How can a small protein cover a patch of aromatic and methionine side chains while also satisfying the acids, bases and histidines around it? That is the chemical problem posed by this largely helical site on a DUF1653 domain-containing protein from Novosphingobium sp. AP12. All structures and binding effects here are computed, and only experiments could confirm them.

The target sequence is: MAAPAAPDAITRDDRLMAAKALGYRSIEDATDYRNSSKQDREFADMCEWFSLHRMRHQAPRVPAAARWRHKKRGTEYEVVAVGELQMSSNMLVDGSSVVIYRGDDDRHWVRCEDEFHDGRFEKVETT

The starting design, an 89-residue minibinder, is: MTKEELKNILLKAAEKYKEKFGVDASELAEKAAKIIEEKLEKEVTREDGEKFLKELKEIAAEILENNEKQLAAFFYALLKVKNFLEENQ

In silico complex, binder last:
């Protein structure tokens, strides 16, 4: 699993659509070193234009999920994920702050914020 | 350069795209040409043309939300207009 990309990054799909639009058979052909400077600029422009179009029309990354209503409050919510609670030394009580984190296998975990920062995890440098 | 030259580049690019790839974006190209006629002065600077291209991309993207082939054809036509602006300024 790759790390989340920057929101405005040009994706492989953007590059593929740009290549197809210009008549190339592949991204490799569109980026061939033998292409002229004009061809390179055209491909770059098309990649950017497809990326901007995707960003404008892309639904929120959360898929359309069923909405859930709290019956007494009337407030509505969307379920973001289902995860496993991890508890080692700190009990979760009402109002506890938690960290929600996702492993490389796409499993979600929940842990008390204080436990997450108690030294068992370290921030990886250079994002 | 003139807005008539920009309109001609746009319309010809859409027709060439149809010839090469079988995708007909003429309706969209004609809508863009009408906007060029209505919004641009007869003589067009590069900056005015590029500003207008950005506006056209915004409009086209909203219209072409669910039609990738039409979007590609229209972007191709806009790309040729952009090239013309760069080569003639």
């Amino acid at each position: 699993m790759a790390a989340p990309a920057a929101p405005d990054a040009i994706t492989r799909d953007d590059r593929l659509m740009a290549a197809k639009a210009l008549g190339y058979r592949s991204i490799e052909d569109a980026t061939d070193y033998r292409n002229s400077s004009k061809q390179d600029r055209e491909f770059a422009d098309m990649c950017e234009w497809f990326s901007l179009h995707r960003m404008r029309h892309q639904a929120p990354r959360v898929p359309a999920a069923a909405r859930w209503r709290h019956k007494k409050r009337g407030t509505e919510y969307e379920v973001v994920a289902v995860g496993e609670l991890q508890m080692s030394s700190n009990m979760l009580v009402d109002g506890s702050s938690v960290v929600i984190y996702r492993g490389d296998d796409d499993r979600h975990w929940v842990r008390c914020e204080d436990e997450f920062h108690d030294g068992r995890f370290e921030k990886v440098e250079t994002t | 350069m003139t807005k008539e030259e920009l309109k001609n580049i746009l319309l010809k690019a859409a027709e060439k795209y149809k010839e090469k790839f079988g995708v007909d974006a003429s309706e969209l190209a004609e809508k863009a040409a009408k906007i060029i006629e209505e919004k641009l002065e007869k003589e067009v600077t590069r900056e005015d043309g590029e500003k207008f291209l950005k506006e056209l991309k915004e409009i086209a993207a909203e219209i072409l939300e669910n039609n990738e082939k039409q979007l590609a054809a229209f972007f191709y036509a806009l790309l040729k207009v952009k090239n013309f602006l760069e080569e003639n300024q």

Each variant is made from the best design so far, called the incumbent.

Problem: What happens when K57E and E58L in binder helix 3 are combined with A72V in helix 4?

Solution: The predicted effect is strongly negative. In the incumbent, Lys57 lies against target Trp49, Glu58 forms a salt bridge with target Arg56, and Ala72 meets target Ala21. The variant cannot be placed reliably on the target, so its contacts are unknown. Charge reversal, a missing acid or crowding by valine could each contribute.

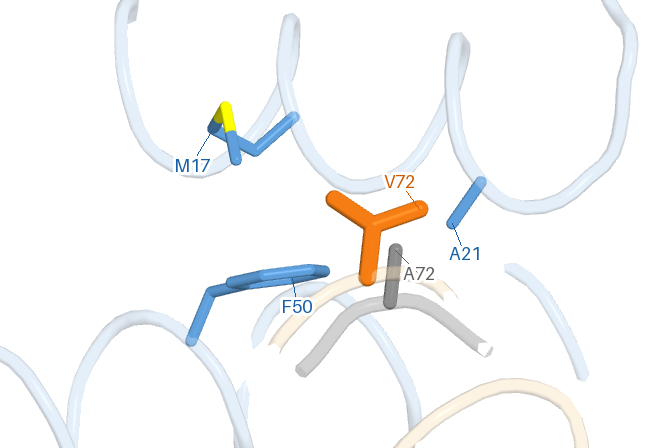
A72V is shown near target Met17, Ala21 and Phe50, with the old side chain gray, the new one orange and target residues blue. In every panel, a dashed line is a polar contact in that particular model; the text goes by what most predictions agree on, which may be fewer bonds.

Problem: How does E68I, which trades an acid for a branched hydrocarbon in binder helix 4, fare?

Solution: It is predicted to impair binding severely. Binder Glu68 rests against target Met17, which might seem to invite a nonpolar residue, yet isoleucine yields no trustworthy arrangement of the complex. Its branching close to the backbone may fit poorly here.

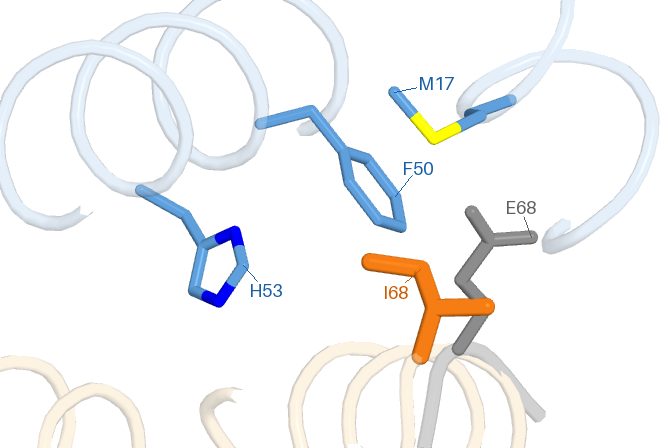
E68I is shown with target Met17, Phe50 and His53.

Problem: What does E65N, a shorter, neutral replacement in the binder loop after helix 3, do?

Solution: Predicted binding is essentially unchanged, and the incumbent stays. Binder Glu65 leans on target His57, whereas asparagine only grazes target His53, His57 and Gln58. Neither the charge nor the closer contact appears essential.

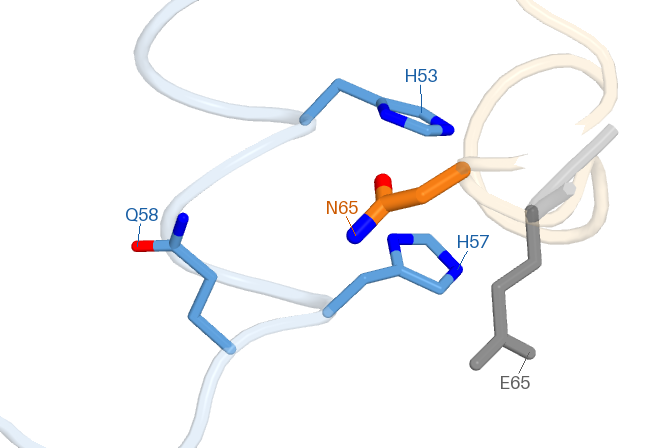
E65N is shown with target His53, His57 and Gln58.

Problem: What if binder helix 4 receives a small polar side chain through E68S?

Solution: The predicted effect is neutral, and the variant is set aside. Serine hardly reaches target Met17. The hydrogen bond from binder Tyr17 to the target Ala21 backbone also disappears, as does the bridge from binder Glu58 to target Arg56. Since glutamate is dispensable at position 68, the earlier penalty probably reflects isoleucine's own shape or nonpolar character.

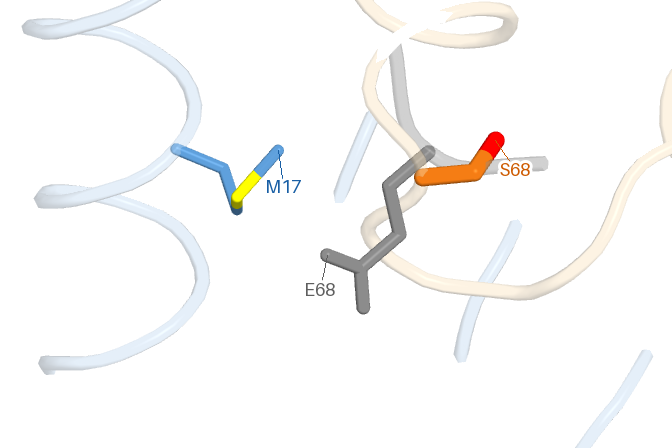
E68S is shown beside target Met17.

Problem: How does adding a hydroxyl to binder helix 3 through A61S change things?

Solution: This replacement is predicted to improve binding, and the variant becomes the incumbent. Binder Ala61 nestles against target His53, with backbone hydrogen bonds to that residue and target His57. Serine keeps the backbone bond to His57 and hydrogen-bonds to His53 through its side chain. Histidine can donate or accept a hydrogen bond, so a compact hydroxyl plausibly suits it, even though binder Glu58 loses its bridge to target Arg56.

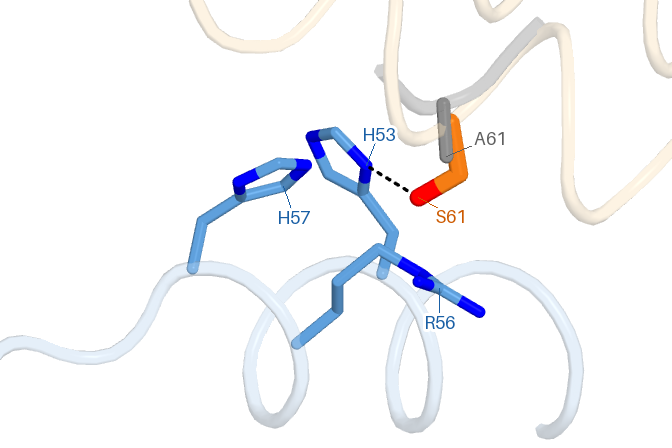
A61S is shown with target His53, Arg56 and His57.

Problem: What follows from L78Y, which puts an aromatic ring in binder helix 4?

Solution: The predicted effect is sharply negative. Binder Leu78 sits against target Trp49, and with tyrosine no dependable binding geometry emerges. The larger, more rigid side chain and its hydroxyl may be hard to accommodate beside the tryptophan.

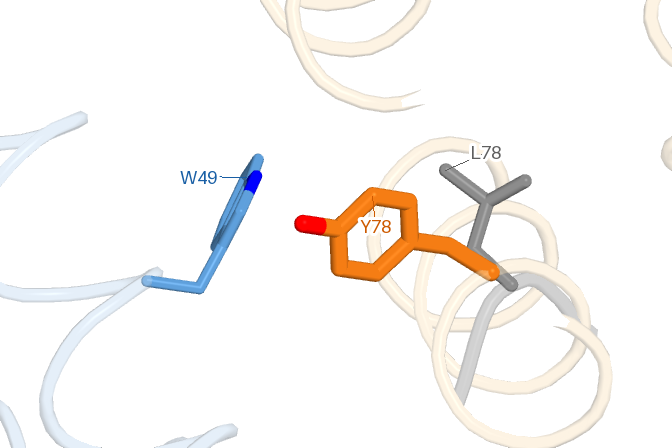
L78Y is shown beside target Trp49.

Problem: Does it matter if E62D shortens an acid in binder helix 3?

Solution: Yes, the predicted effect is positive, and Asp62 is carried forward. Binder Glu62 bridges to target Arg56 in the starting design, but in the incumbent it only skims target Arg56 and His57. Aspartate settles against Arg56 and restores the salt bridge. With charge unchanged, the benefit likely comes from better placement of the carboxylate.

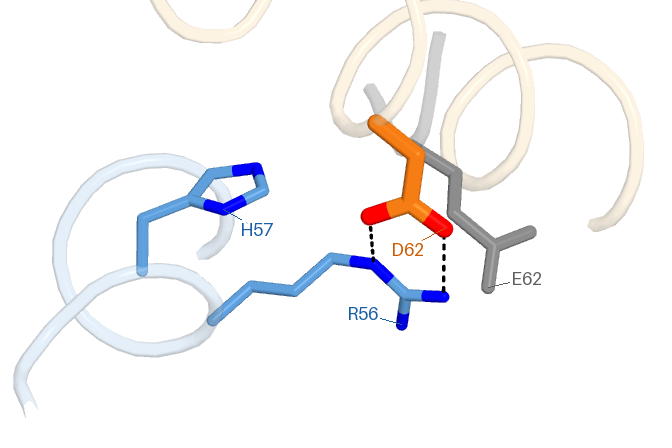
E62D is shown with target Arg56 and His57.

Problem: How do F52M and K57R in binder helix 3 fare together with E65K in the following loop?

Solution: They are predicted to improve binding, and all three enter the incumbent. Binder position 52 has no lasting target contact with either side chain. Arg57 takes over the lysine's contact with target Trp49, and Lys65 keeps the glutamate's contact with target His57. Binder Asp62 loses its close packing with target Arg56 but retains the bridge. Arginine often stacks well on tryptophan, although no single replacement can be credited here.

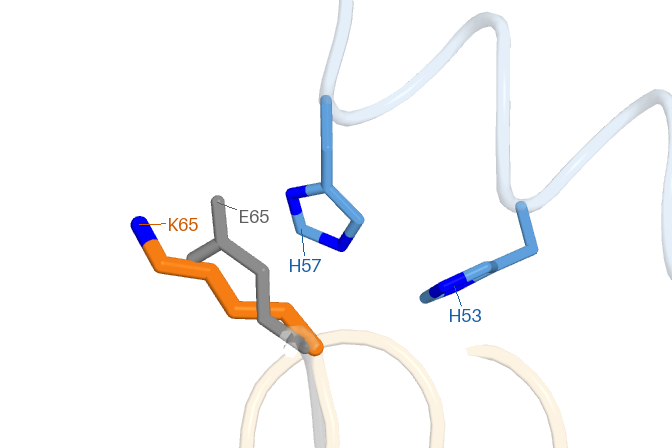
E65K is shown with target His53 and His57.

Problem: What results from D62Y in binder helix 3, K65I in the loop and L79V in helix 4?

Solution: The combination is predicted to impair binding greatly. Tyr62 gives up the aspartate's bridge to target Arg56 and hydrogen bond to target His57, while Ile65 still meets His57. Val79 keeps target Glu42 and Trp49 as neighbours but exchanges Asp45 for Met46. Elsewhere, binder Tyr17 loses its hydrogen bond, and a new bridge from binder Glu86 to target Arg41 does not rescue the variant. Losing Asp62 is a plausible cause, but it is not isolated.

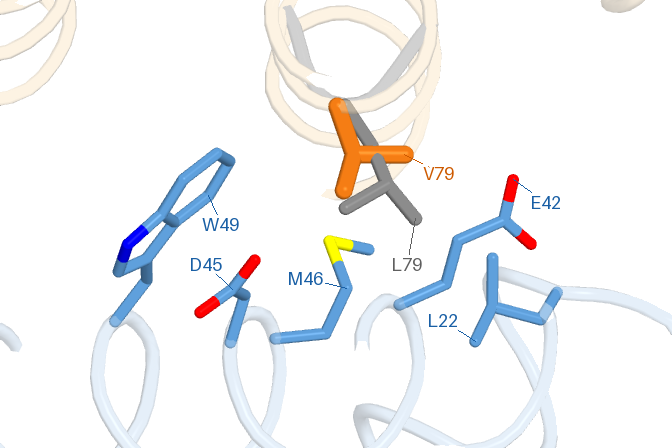
L79V is shown with target Leu22, Glu42, Asp45, Met46 and Trp49, the old binder overlaid on the new pose.

Problem: What does A25V do by enlarging a side chain in the binder loop after helix 1?

Solution: Predicted binding hardly moves, so the incumbent remains. Neither side chain holds a contact with the target. Binder Leu71 gains contact with target Phe50 and binder Leu79 loses target Asp45, with no evident net effect.

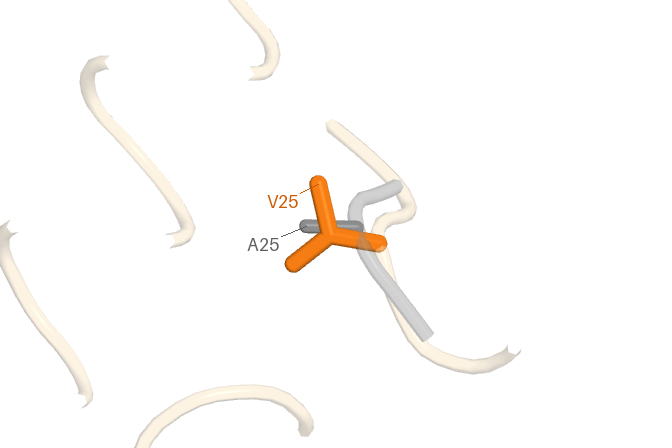
A25V is shown with no target residue close enough to draw.

Problem: How does reversing a charge in binder helix 2 with E30K turn out?

Solution: The predicted effect is negligible, and Glu30 stays. Neither glutamate nor lysine engages the target steadily, which probably explains the indifference.

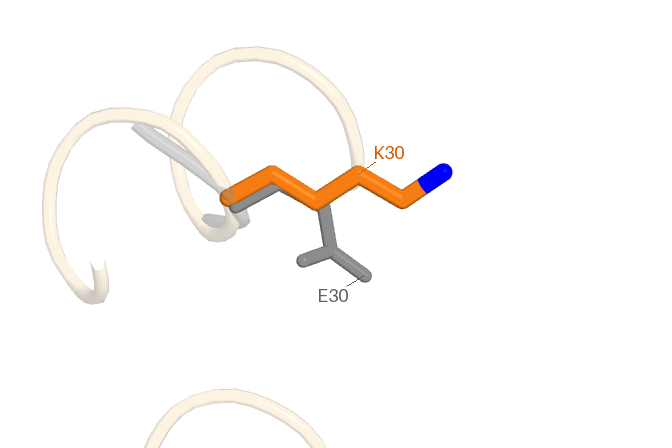
E30K is shown without any nearby target residue.

Problem: What happens when S61A in binder helix 3 accompanies L79F and E87H in helix 4?

Solution: A large negative effect is predicted. In the incumbent, Ser61 hydrogen-bonds to target His53 and His57, Leu79 fits against target Glu42, Asp45 and Trp49, and Glu87 pairs with target Lys38. The variant's placement is too uncertain to read contacts from. It undoes an earlier gain, but the bulkier ring and the missing acid may also contribute.

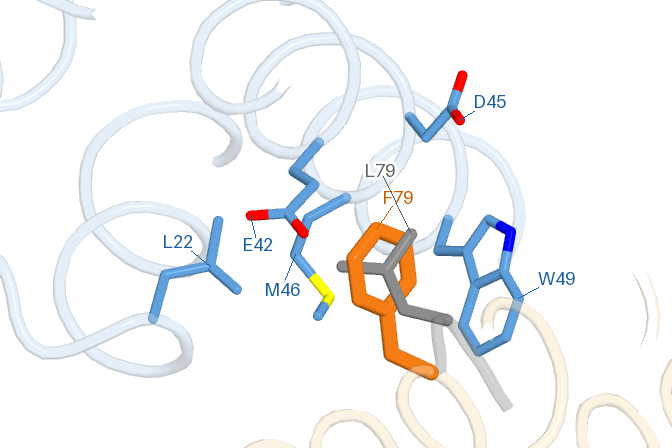
L79F is shown with target Leu22, Glu42, Asp45, Met46 and Trp49.

Problem: What comes of removing a methyl group from binder helix 3 with A60G?

Solution: Binding is predicted to stay about level, and alanine is retained. Position 60 has no persistent target partner in either design. Binder Leu71 picks up target Phe50 and binder Phe75 picks up target His53, so extra contacts need not mean a better design.

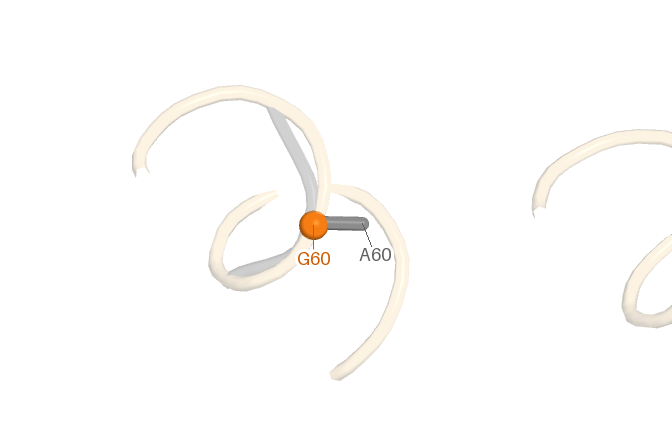
A60G is shown with no target residue in drawing range.

Problem: How does L53V, a smaller nonpolar replacement in binder helix 3, compare?

Solution: No appreciable change in binding is predicted, and the incumbent stands. Unlike leucine, binder Val53 makes steady contact with target Trp49, while binder Lys82 loses its packing against target Asp45. These shifts may offset each other, or both may matter little.

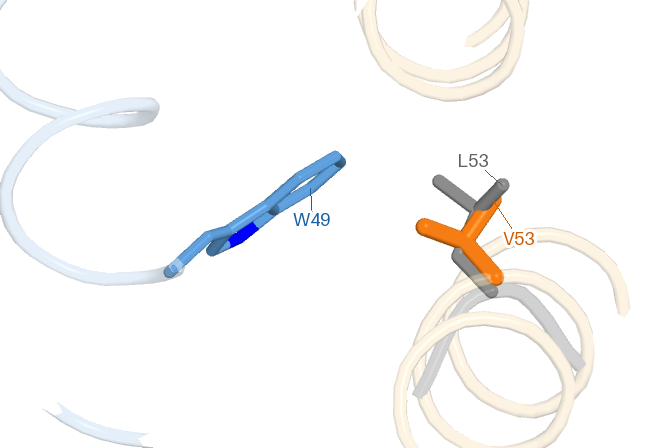
L53V is shown beside target Trp49.

Problem: What if F21Q exchanges a ring for an amide in binder helix 1?

Solution: The predicted effect is about neutral, and phenylalanine stays. Binder Phe21 covers target Gly23, whereas glutamine only brushes target Lys20, Ala21 and Gly23. Binder Tyr17 loses its hydrogen bond, and binder Leu79 loses target Asp45. This tolerance suggests that helix 1 plays a secondary part at the interface.

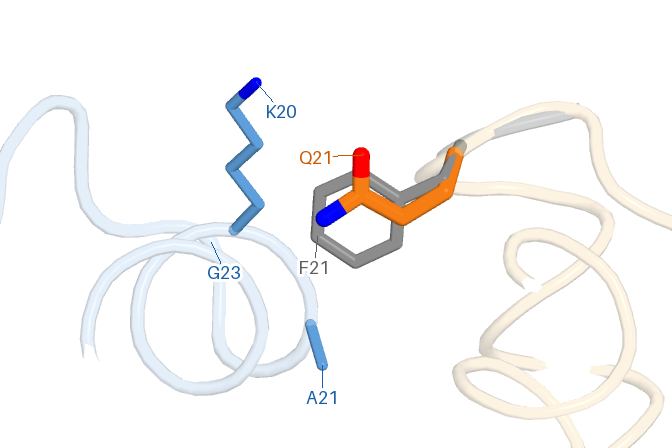
F21Q is shown with target Lys20, Ala21 and Gly23, the old binder overlaid on the new pose.

Problem: What does the charge reversal K51E do in binder helix 3?

Solution: It leaves predicted binding much the same and is not adopted. Neither side chain has a stable target contact, and binder Leu79 again parts from target Asp45 without apparent cost.

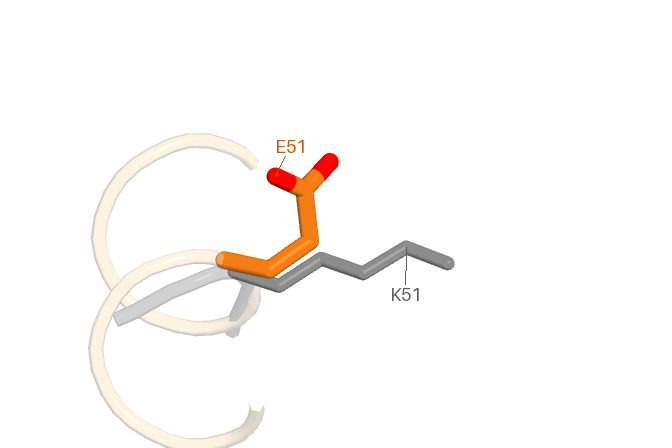
K51E is shown with no target residue near enough to include.

The best design overall carries F52M, K57R, A61S, E62D and E65K, and it is predicted to bind far better than the start, with a confidently modelled interface. Its sequence is: MTKEELKNILLKAAEKYKEKFGVDASELAEKAAKIIEEKLEKEVTREDGEKMLKELREIASDILKNNEKQLAAFFYALLKVKNFLEENQ

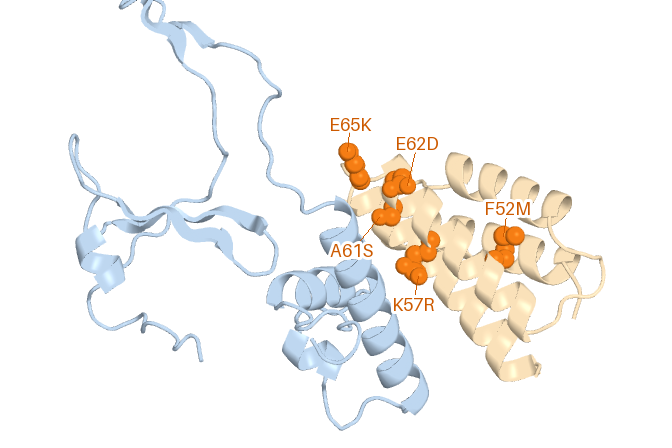
The whole final complex is shown with the target pale blue, the binder pale orange and side chains that differ from the start as orange spheres.

For this target, the predictions favor a nonpolar centre bordered by well-placed polar groups. Binder helix 4 supplies most of that centre: Phe75 meets target Met46, Trp49 and Phe50, while Leu78 and Leu79 join Arg57 of helix 3 around Trp49. Binder Lys80, Lys82 and Glu87 pair with target Glu42, Asp45 and Lys38 respectively, although neither these bridges nor Phe75 are tested individually.

The clearest preferences lie in binder helix 3: a small hydroxyl at position 61 for target His53 and His57, and a short acid at 62 for target Arg56. Binder Met52, Arg57 and Lys65 are supported only as a group. The predictions argue against isoleucine at binder position 68 and tyrosine at 78, and against the tested combinations that alter Leu79 or Ala72 while removing polar partners of the target. Single replacements away from the interface offer little predicted gain.